Charged and aromatic side chains make different demands on a binding partner. The former need water or a polar partner, whereas the latter are best covered by nonpolar atoms. Both lay close together on the largely helical site considered here, which belongs to an AraC-type DNA-binding protein from Pedobacter, and the binder was a 125-residue nanobody. Every structure and every judgment about binding below came from computation rather than measurement.

Target sequence: MKTEELWFKKPRLNQAGKADLENFMQENFRLNLEVKELALLTGRSLATFKRDFEKTFRTSPKRWIQQRRLEEAFIMIKEQGKRPSEVYDELGFESFSHFSFSFKQYFGTNPSNIQSSRFIPVMLNQNK

Starting nanobody: QVQLQESGGGTVQPGGSLKLSCSAAPEISGSINAMGWFRQAPGQEREFVAGIGWFSGLAYYADSVKGRFTISRDNAMNAVYLQMNSVKAEDTAVYYCAAGLRLRAGLREEDYDYWGQGTQVTVSS

Folding the sequences together gives this model.
Amino acid sequence: MKTEELWFKKPRLNQAGKADLENFMQENFRLNLEVKELALLTGRSLATFKRDFEKTFRTSPKRWIQQRRLEEAFIMIKEQGKRPSEVYDELGFESFSHFSFSFKQYFGTNPSNIQSSRFIPVMLNQNK
Amino acid sequence: QVQLQESGGGTVQPGGSLKLSCSAAPEISGSINAMGWFRQAPGQEREFVAGIGWFSGLAYYADSVKGRFTISRDNAMNAVYLQMNSVKAEDTAVYYCAAGLRLRAGLREEDYDYWGQGTQVTVSS
């Protein structure tokens, strides 16, 4: 950060000087920060952050961020009408190829297929 | 082998409320991508009720329950809940909890890897 302006959501701190992880992560998942930097912003050492994160979310920070970004991508494409090529970069994915592959693995279809379709949950008799 | 355990089912009067709970076994706790509820009334096919993105916490609902049911989750407890308010006779069904593991999680029934045994909800006057 080359300025004193804050470009992340300021965390609420508990009595031990620690931010609430759920709130902090939901407000800041788009940022391309190293796990150590996220830890510092929440008032934690790297070791404490990893331990508290696993206890809170039952997964790693990297996995959590990727999946959360994919869920946000779905909203942006389906509900807001944004193009997949606009979405991946805004959400912090390094490449469209990685985004598209991960999106398909998570949702079962390519990002372009949900933008122009009425993607809805498939009922049992429609799937078989 | 039971990977998901539902609880909270029972009999409720029309207009009443009931809260269902579902806990995922520790063996799958680190792999959950989504959880949801489905239901099956006698003589009907199983239908989607509500789902929640495990990481976003964003909920989505079948039209028939929108505004009356609320889904929520607790990542630390590997649990999902369904708060059923203003229940109707049409809500009588066996309610099934479902969990989507890893990257295959989605909005469709086939995207869920594990299913609970079901809990009966009966709405009767």

Residues are numbered sequentially along each chain, not by an antibody convention. In the starting model, the nanobody's CDR1 hydrogen-bonded to target R63 and Y106. In CDR2, F55 lay against target W64, Q67 and R68, and S56 hydrogen-bonded to target E71. CDR3 met the backbone of target Y106, while framework residues reached target E22 and the stretch from T56 to R58. Each trial made substitutions in the nanobody and was compared with the reference, the best design up to that point.

Trial 1 introduced G53M in CDR2, and the design ranked far higher. The glycine had only grazed target E71, whereas the methionine packed against both E71 and target F107 as the pose shifted. A flexible, nonpolar side chain probably filled space that glycine had left empty, covering an aromatic ring and the hydrocarbon stem of the glutamate. This design became the reference.

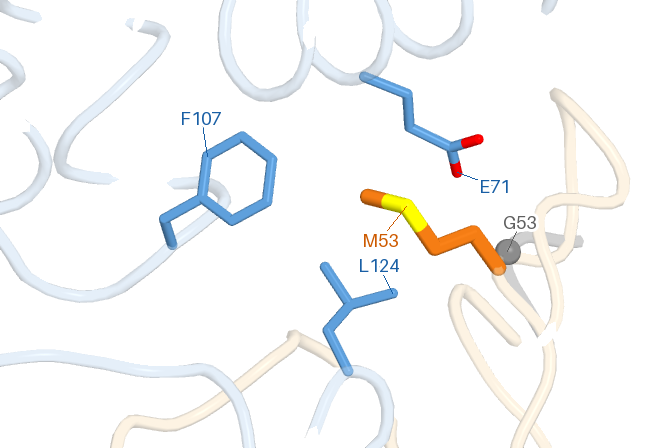
G53M with target E71, F107 and L124; in the close-ups, the old side chain is gray, the new one orange and the target's residues blue. These views use one predicted model apiece and draw its polar contacts as dashes; the text counts only contacts that most of the models share.

Trial 2 tested G51N, also in CDR2, which was computed to be unfavorable. Neither residue made a steady contact with the target, and nanobody L107 actually gained packing on target F119. The contacts therefore did not explain the decline, and G51 was retained.

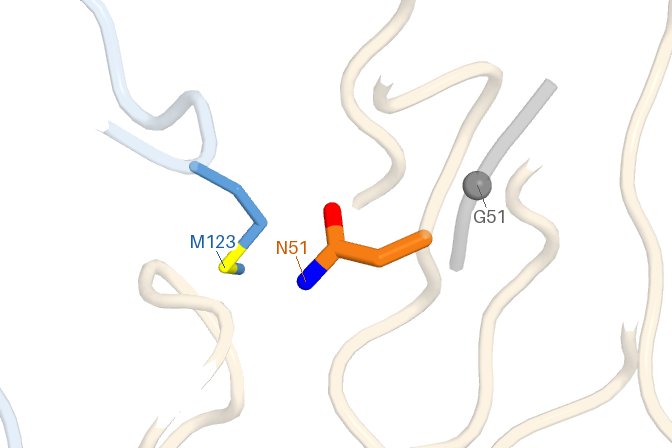
G51N with target M123.

Trial 3 combined R102E and L107R in CDR3, and the ranking was essentially unchanged. R102 had brushed target Y106, but E102 found no steady partner, and position 107 had none before or after. The pose moved, costing nanobody S56 its packing on target E71 and nanobody L103 its backbone hydrogen bond to target Y106. Neither substitution was kept.

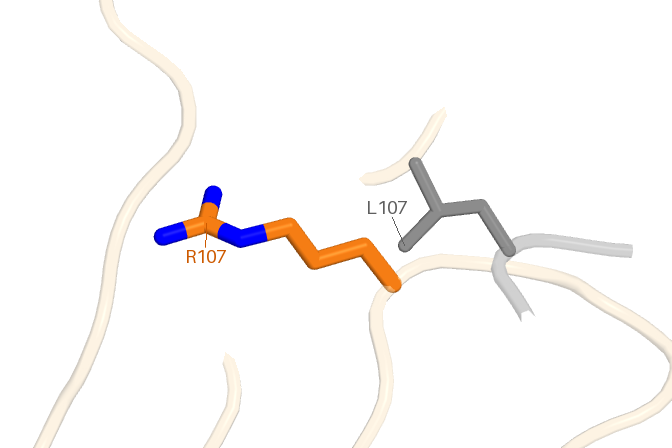
L107R, with the old binder superimposed on the new pose and no target residue near enough to draw.

Trial 4 made L58Y in CDR2, a substitution predicted to strengthen binding. Leucine had packed on target I75. In a shifted pose, tyrosine preserved that contact and extended to target E79, packing against it and forming a hydrogen bond. A nonpolar ring with a polar tip plausibly suited a place where an isoleucine adjoined a carboxylate. The reference now carried M53 and Y58.

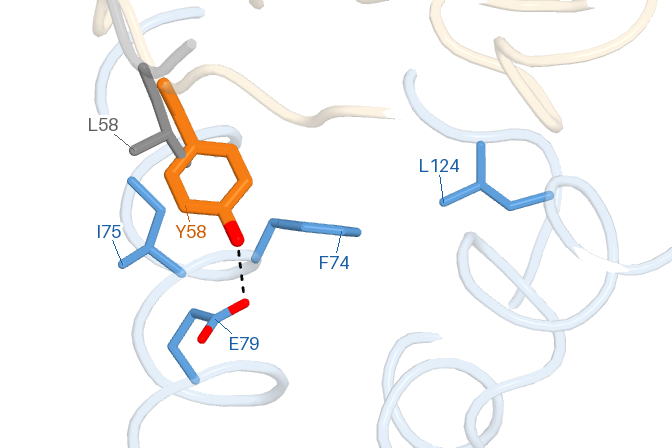
L58Y with target F74, I75, E79 and L124.

Trial 5 paired M53Q with R104V in CDR3 and was computed to be about neutral. Methionine by now touched target E71, F74 and F107, of which glutamine kept only E71. Position 104 stayed peripheral. The pose changed, and new polar contacts may have offset the lost packing: nanobody N33 with target Q67, the backbone of nanobody W54 with target E71, and nanobody R73 with target E22. The reference stood.

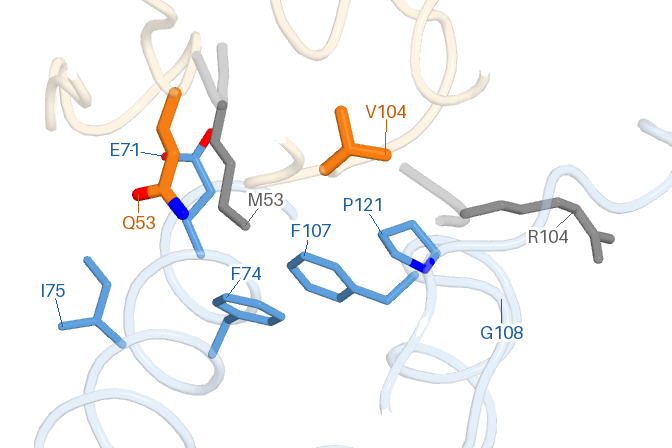
M53Q and R104V with target E71, F74, I75, F107, G108 and P121.

Trial 6 introduced M53N and R104K, and the design was far less likely to bind, by the model. No reliable pose emerged, so new contacts could not be assigned. Asparagine is shorter than methionine or glutamine and may have placed a polar amide where it could neither pack nor find a partner. R104 had only skimmed target Y106, F107 and G108, but its replacement could not be excluded as a cause. Both substitutions were dropped.

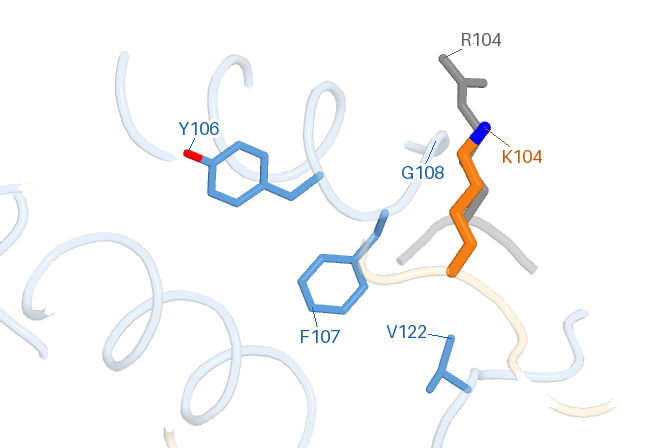
R104K with target Y106, F107, G108 and V122.

Trial 7 combined M53L with Y58F and ranked far lower. The complex could not be modelled with confidence. Both changes look conservative, yet leucine is branched and shorter than methionine, and phenylalanine lacks the hydroxyl that had bonded to target E79. Either or both could have been responsible, and neither was adopted. Preserving nonpolar character was evidently not enough.

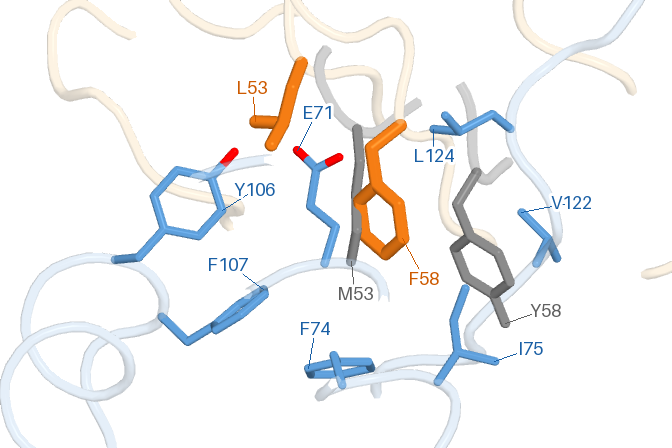
Y58F and M53L with target E71, F74, I75, Y106, F107, V122 and L124.

Trial 8 tested M53R with R104K, which was predicted to weaken binding greatly. Again there was no dependable pose. Arginine might seem a natural partner for target E71, but methionine had also lain against target F74 and F107, where a bulky charged group could be costly to bury. Because R104K was present here as in trial 6, its share remained unresolved. The reference was unchanged.

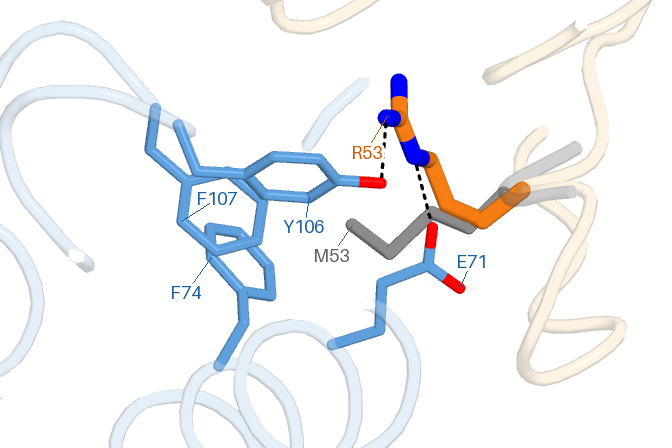
M53R with target E71, F74, Y106 and F107.

Trial 9 joined M53R to L103I in CDR3, and the pair was computed to be highly unfavorable. L103 had packed on target Y106, but the variant gave no trustworthy pose for comparison. Arginine at 53 had now accompanied a large decline with different partners, making it the likelier cause, although it was never tested alone. This pair was also discarded.

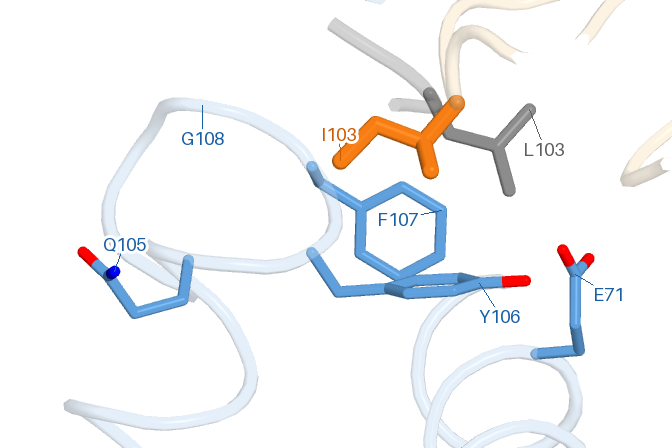
L103I with target E71, Q105, Y106, F107 and G108.

Trial 10 made Y58Q, and the design ranked about level with the reference. Glutamine still packed on target I75 but lost contact with E79. In the altered pose, nanobody R73 formed a salt bridge with target E22 and nanobody A105 packed on target F119. The hydrogen bond to E79 thus appeared dispensable, at least when other contacts formed. Y58 stayed.

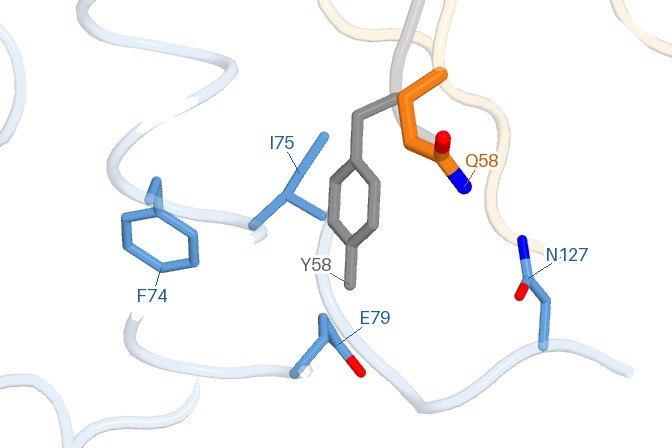
Y58Q with target F74, I75, E79 and N127.

Trial 11 introduced Y60W in CDR2 and R102H in CDR3, and the design was more likely to bind, by the model. Tyrosine had packed on target I120, whereas tryptophan rested on target P121. Neither residue at 102 touched the target steadily, but nanobody R108 gained packing on target G108. The benefit could not be assigned to either substitution, and both entered the reference.

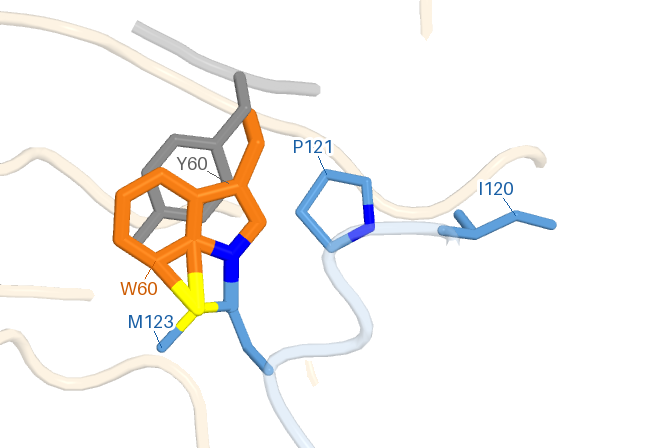
Y60W with target I120, P121 and M123.

Trial 12 combined G106L and L107Y in CDR3, which was predicted to weaken binding. Nanobody L107 had by this stage settled against target F74 and F107, but tyrosine lay on target P121 instead. The new L106 only brushed target F119. As the pose shifted, nanobody A105 lost its backbone hydrogen bond to target Y106, and nanobody Y58 and W60 lost packing. New contacts from nanobody A76 and L103 did not make up the difference. The added bulk may have displaced the loop, and the pair was set aside.

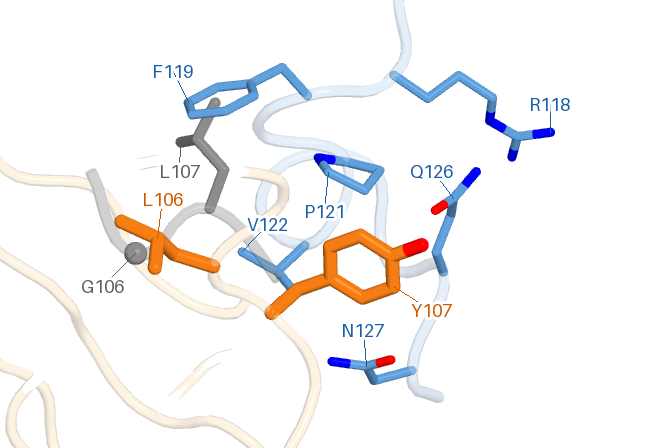
L107Y and G106L with target R118, F119, P121, V122, Q126 and N127, the old binder superimposed on the new pose.

Trial 13 paired I32P in CDR1 with the reversion W60Y, and the design ranked higher. Proline, like isoleucine, made only marginal contact with target R63, and position 60 lost its packing on target P121. The gains lay elsewhere: the backbones of nanobody I28 and S31 hydrogen-bonded to target R58, and framework N75 bonded to target E22, although nanobody G30 lost a bond to target R63. Proline restricts backbone motion and may have organized CDR1, but its effect was not isolated. Both changes were carried forward.

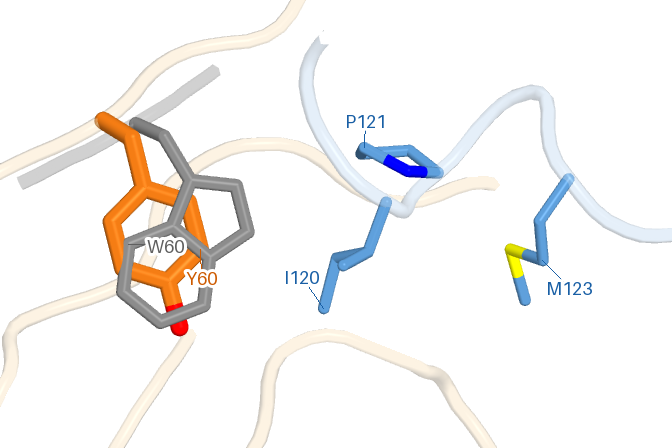
W60Y with target I120, P121 and M123.

Trial 14 tested S31A in CDR1 with L103I, and predicted binding was little changed. Alanine gave up the serine's side-chain hydrogen bond to target R63 but kept the backbone bonds to R58 and R63 and added packing on target T59. Position 103 remained marginal, and nanobody R108 lost its hydrogen bond to target G108. The backbone at 31 seemed to matter more than the hydroxyl, and the tolerance of I103 further implicated M53R in trial 9. The reference was retained.

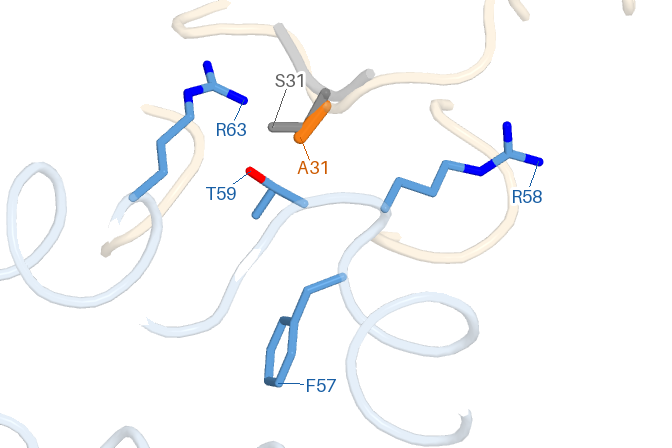
S31A with target F57, R58, T59 and R63.

Trial 15 introduced L103R and G106K in CDR3, and the pair was computed to be strongly unfavorable. R103 lost the leucine's light contacts with target Q67, Q105 and Y106. K106 packed on target G108, where glycine had made no steady contact. However, nanobody Y58 and L107 both left target F74, and nanobody S31 lost its backbone bond to target R63. Long cationic side chains may have unsettled the neighboring nonpolar packing, and neither was kept.

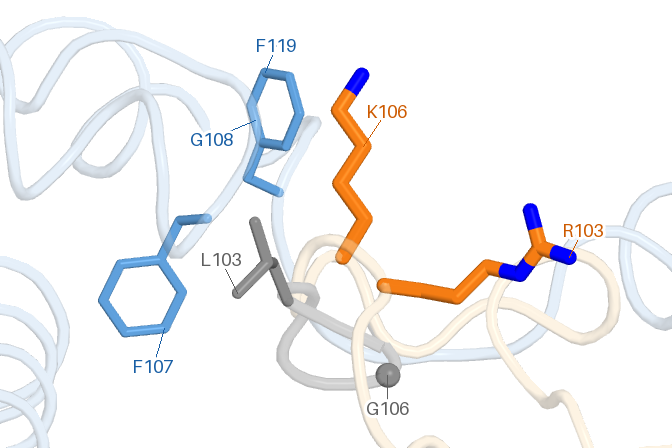
G106K and L103R with target F107, G108 and F119, the old binder superimposed on the new pose.

Trial 16 combined S56L in CDR2 with E109K in CDR3, and the design ranked far lower. It had no reliable pose. Serine had packed on target R68 and E71 and hydrogen-bonded to E71 through both backbone and side chain. Leucine is bulkier and has no hydroxyl to offer the carboxylate, which made it a plausible cause. E109 had no steady target contact, though reversing its charge may also have mattered. The reference stood.

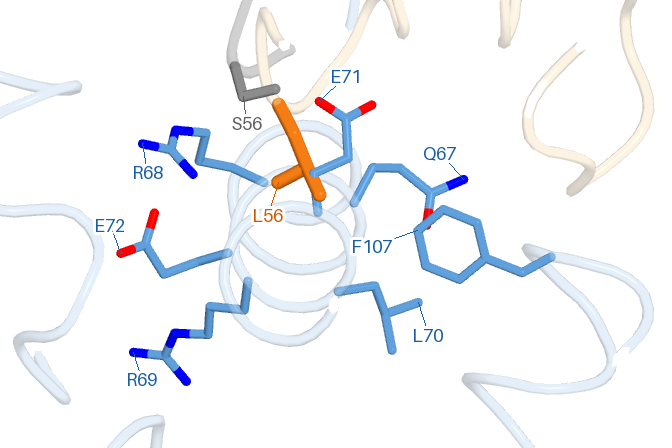
S56L with target Q67, R68, R69, L70, E71, E72 and F107, the variant superimposed on the earlier design's pose.

Trial 17 made A105Y in CDR3, leaving the design less likely to bind, by the model. Alanine had packed on target Y106 and F107 and shared a backbone hydrogen bond with Y106. Tyrosine traded these for packing on target F74 and F119. The pose moved, and nanobody L107 lost its hold on target F74 and F107. A small side chain probably allowed the close approach that backbone pairing requires, and A105 was retained.

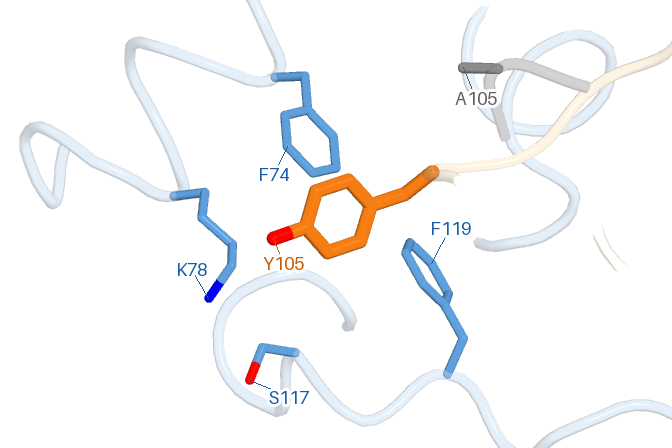
A105Y with target F74, K78, S117 and F119, the old binder superimposed on the new pose.

Trial 18 tested L107R with E109P, a pair predicted to weaken binding markedly. Arginine abandoned target F74 and F107 and merely grazed target I120, while position 109 stayed out of contact. In the shifted pose, nanobody A105 lost target Y106 and nanobody R108 lost its bond to target G108. L107R had been tolerated in trial 3, when the leucine had no steady contact, so its cost may have depended on the packing acquired since. Proline could also have distorted the loop. Neither was adopted.

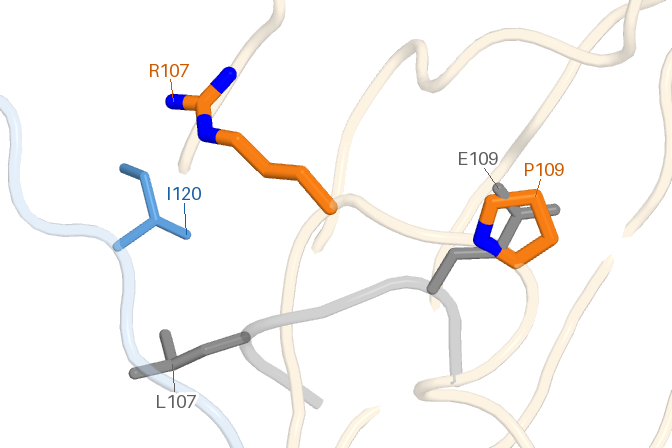
L107R and E109P with target I120, the old binder superimposed on the new pose.

The best design overall was that of trial 13. It differed from the start by I32P, G53M, L58Y and R102H, ranked far higher, and had a confidently predicted interface.

Final nanobody: QVQLQESGGGTVQPGGSLKLSCSAAPEISGSPNAMGWFRQAPGQEREFVAGIMWFSGYAYYADSVKGRFTISRDNAMNAVYLQMNSVKAEDTAVYYCAAGLHLRAGLREEDYDYWGQGTQVTVSS

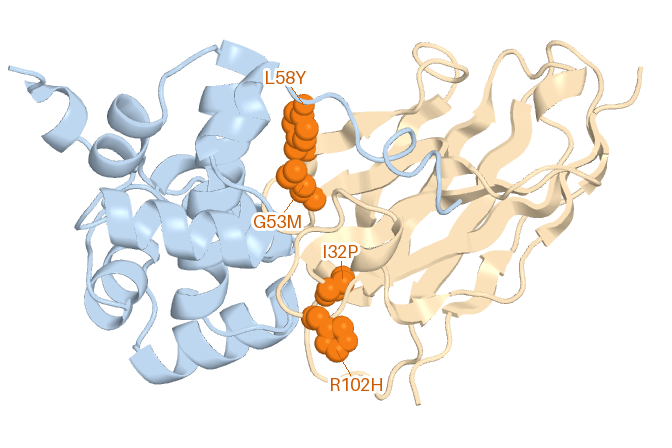
The whole final complex, with the target in pale blue, the binder in pale orange and the side chains that differ from the start as orange spheres.

The predictions favored a binder that covered target F74 and F107 with nonpolar side chains while giving target E71 a polar partner. CDR2 carried much of this interface. Position 53 suited a long, unbranched, uncharged residue, with methionine preferred and glutamine tolerated in one pairing. F55 lay along target W64, Q67 and R68, and the small, polar S56 bonded to target E71. Position 58 suited a side chain that packed on target I75 and ended in a polar group, either tyrosine or glutamine.

On either side, the models favored close backbone contacts. CDR1 held target R58 and R63, with serine or alanine at 31 and with P32 present in the best design, while framework N75, A76 and N78 added contacts to target E22 and R58. In CDR3, a small residue at 105 paired with target Y106, and leucine at 107 covered the target phenylalanines. The predictions disfavored asparagine at 51 and tyrosine at 105. On the less certain evidence of paired substitutions, they also argued against asparagine, leucine or arginine at 53, leucine at 56, and bulky or positively charged replacements that drew CDR3 away from the aromatic patch.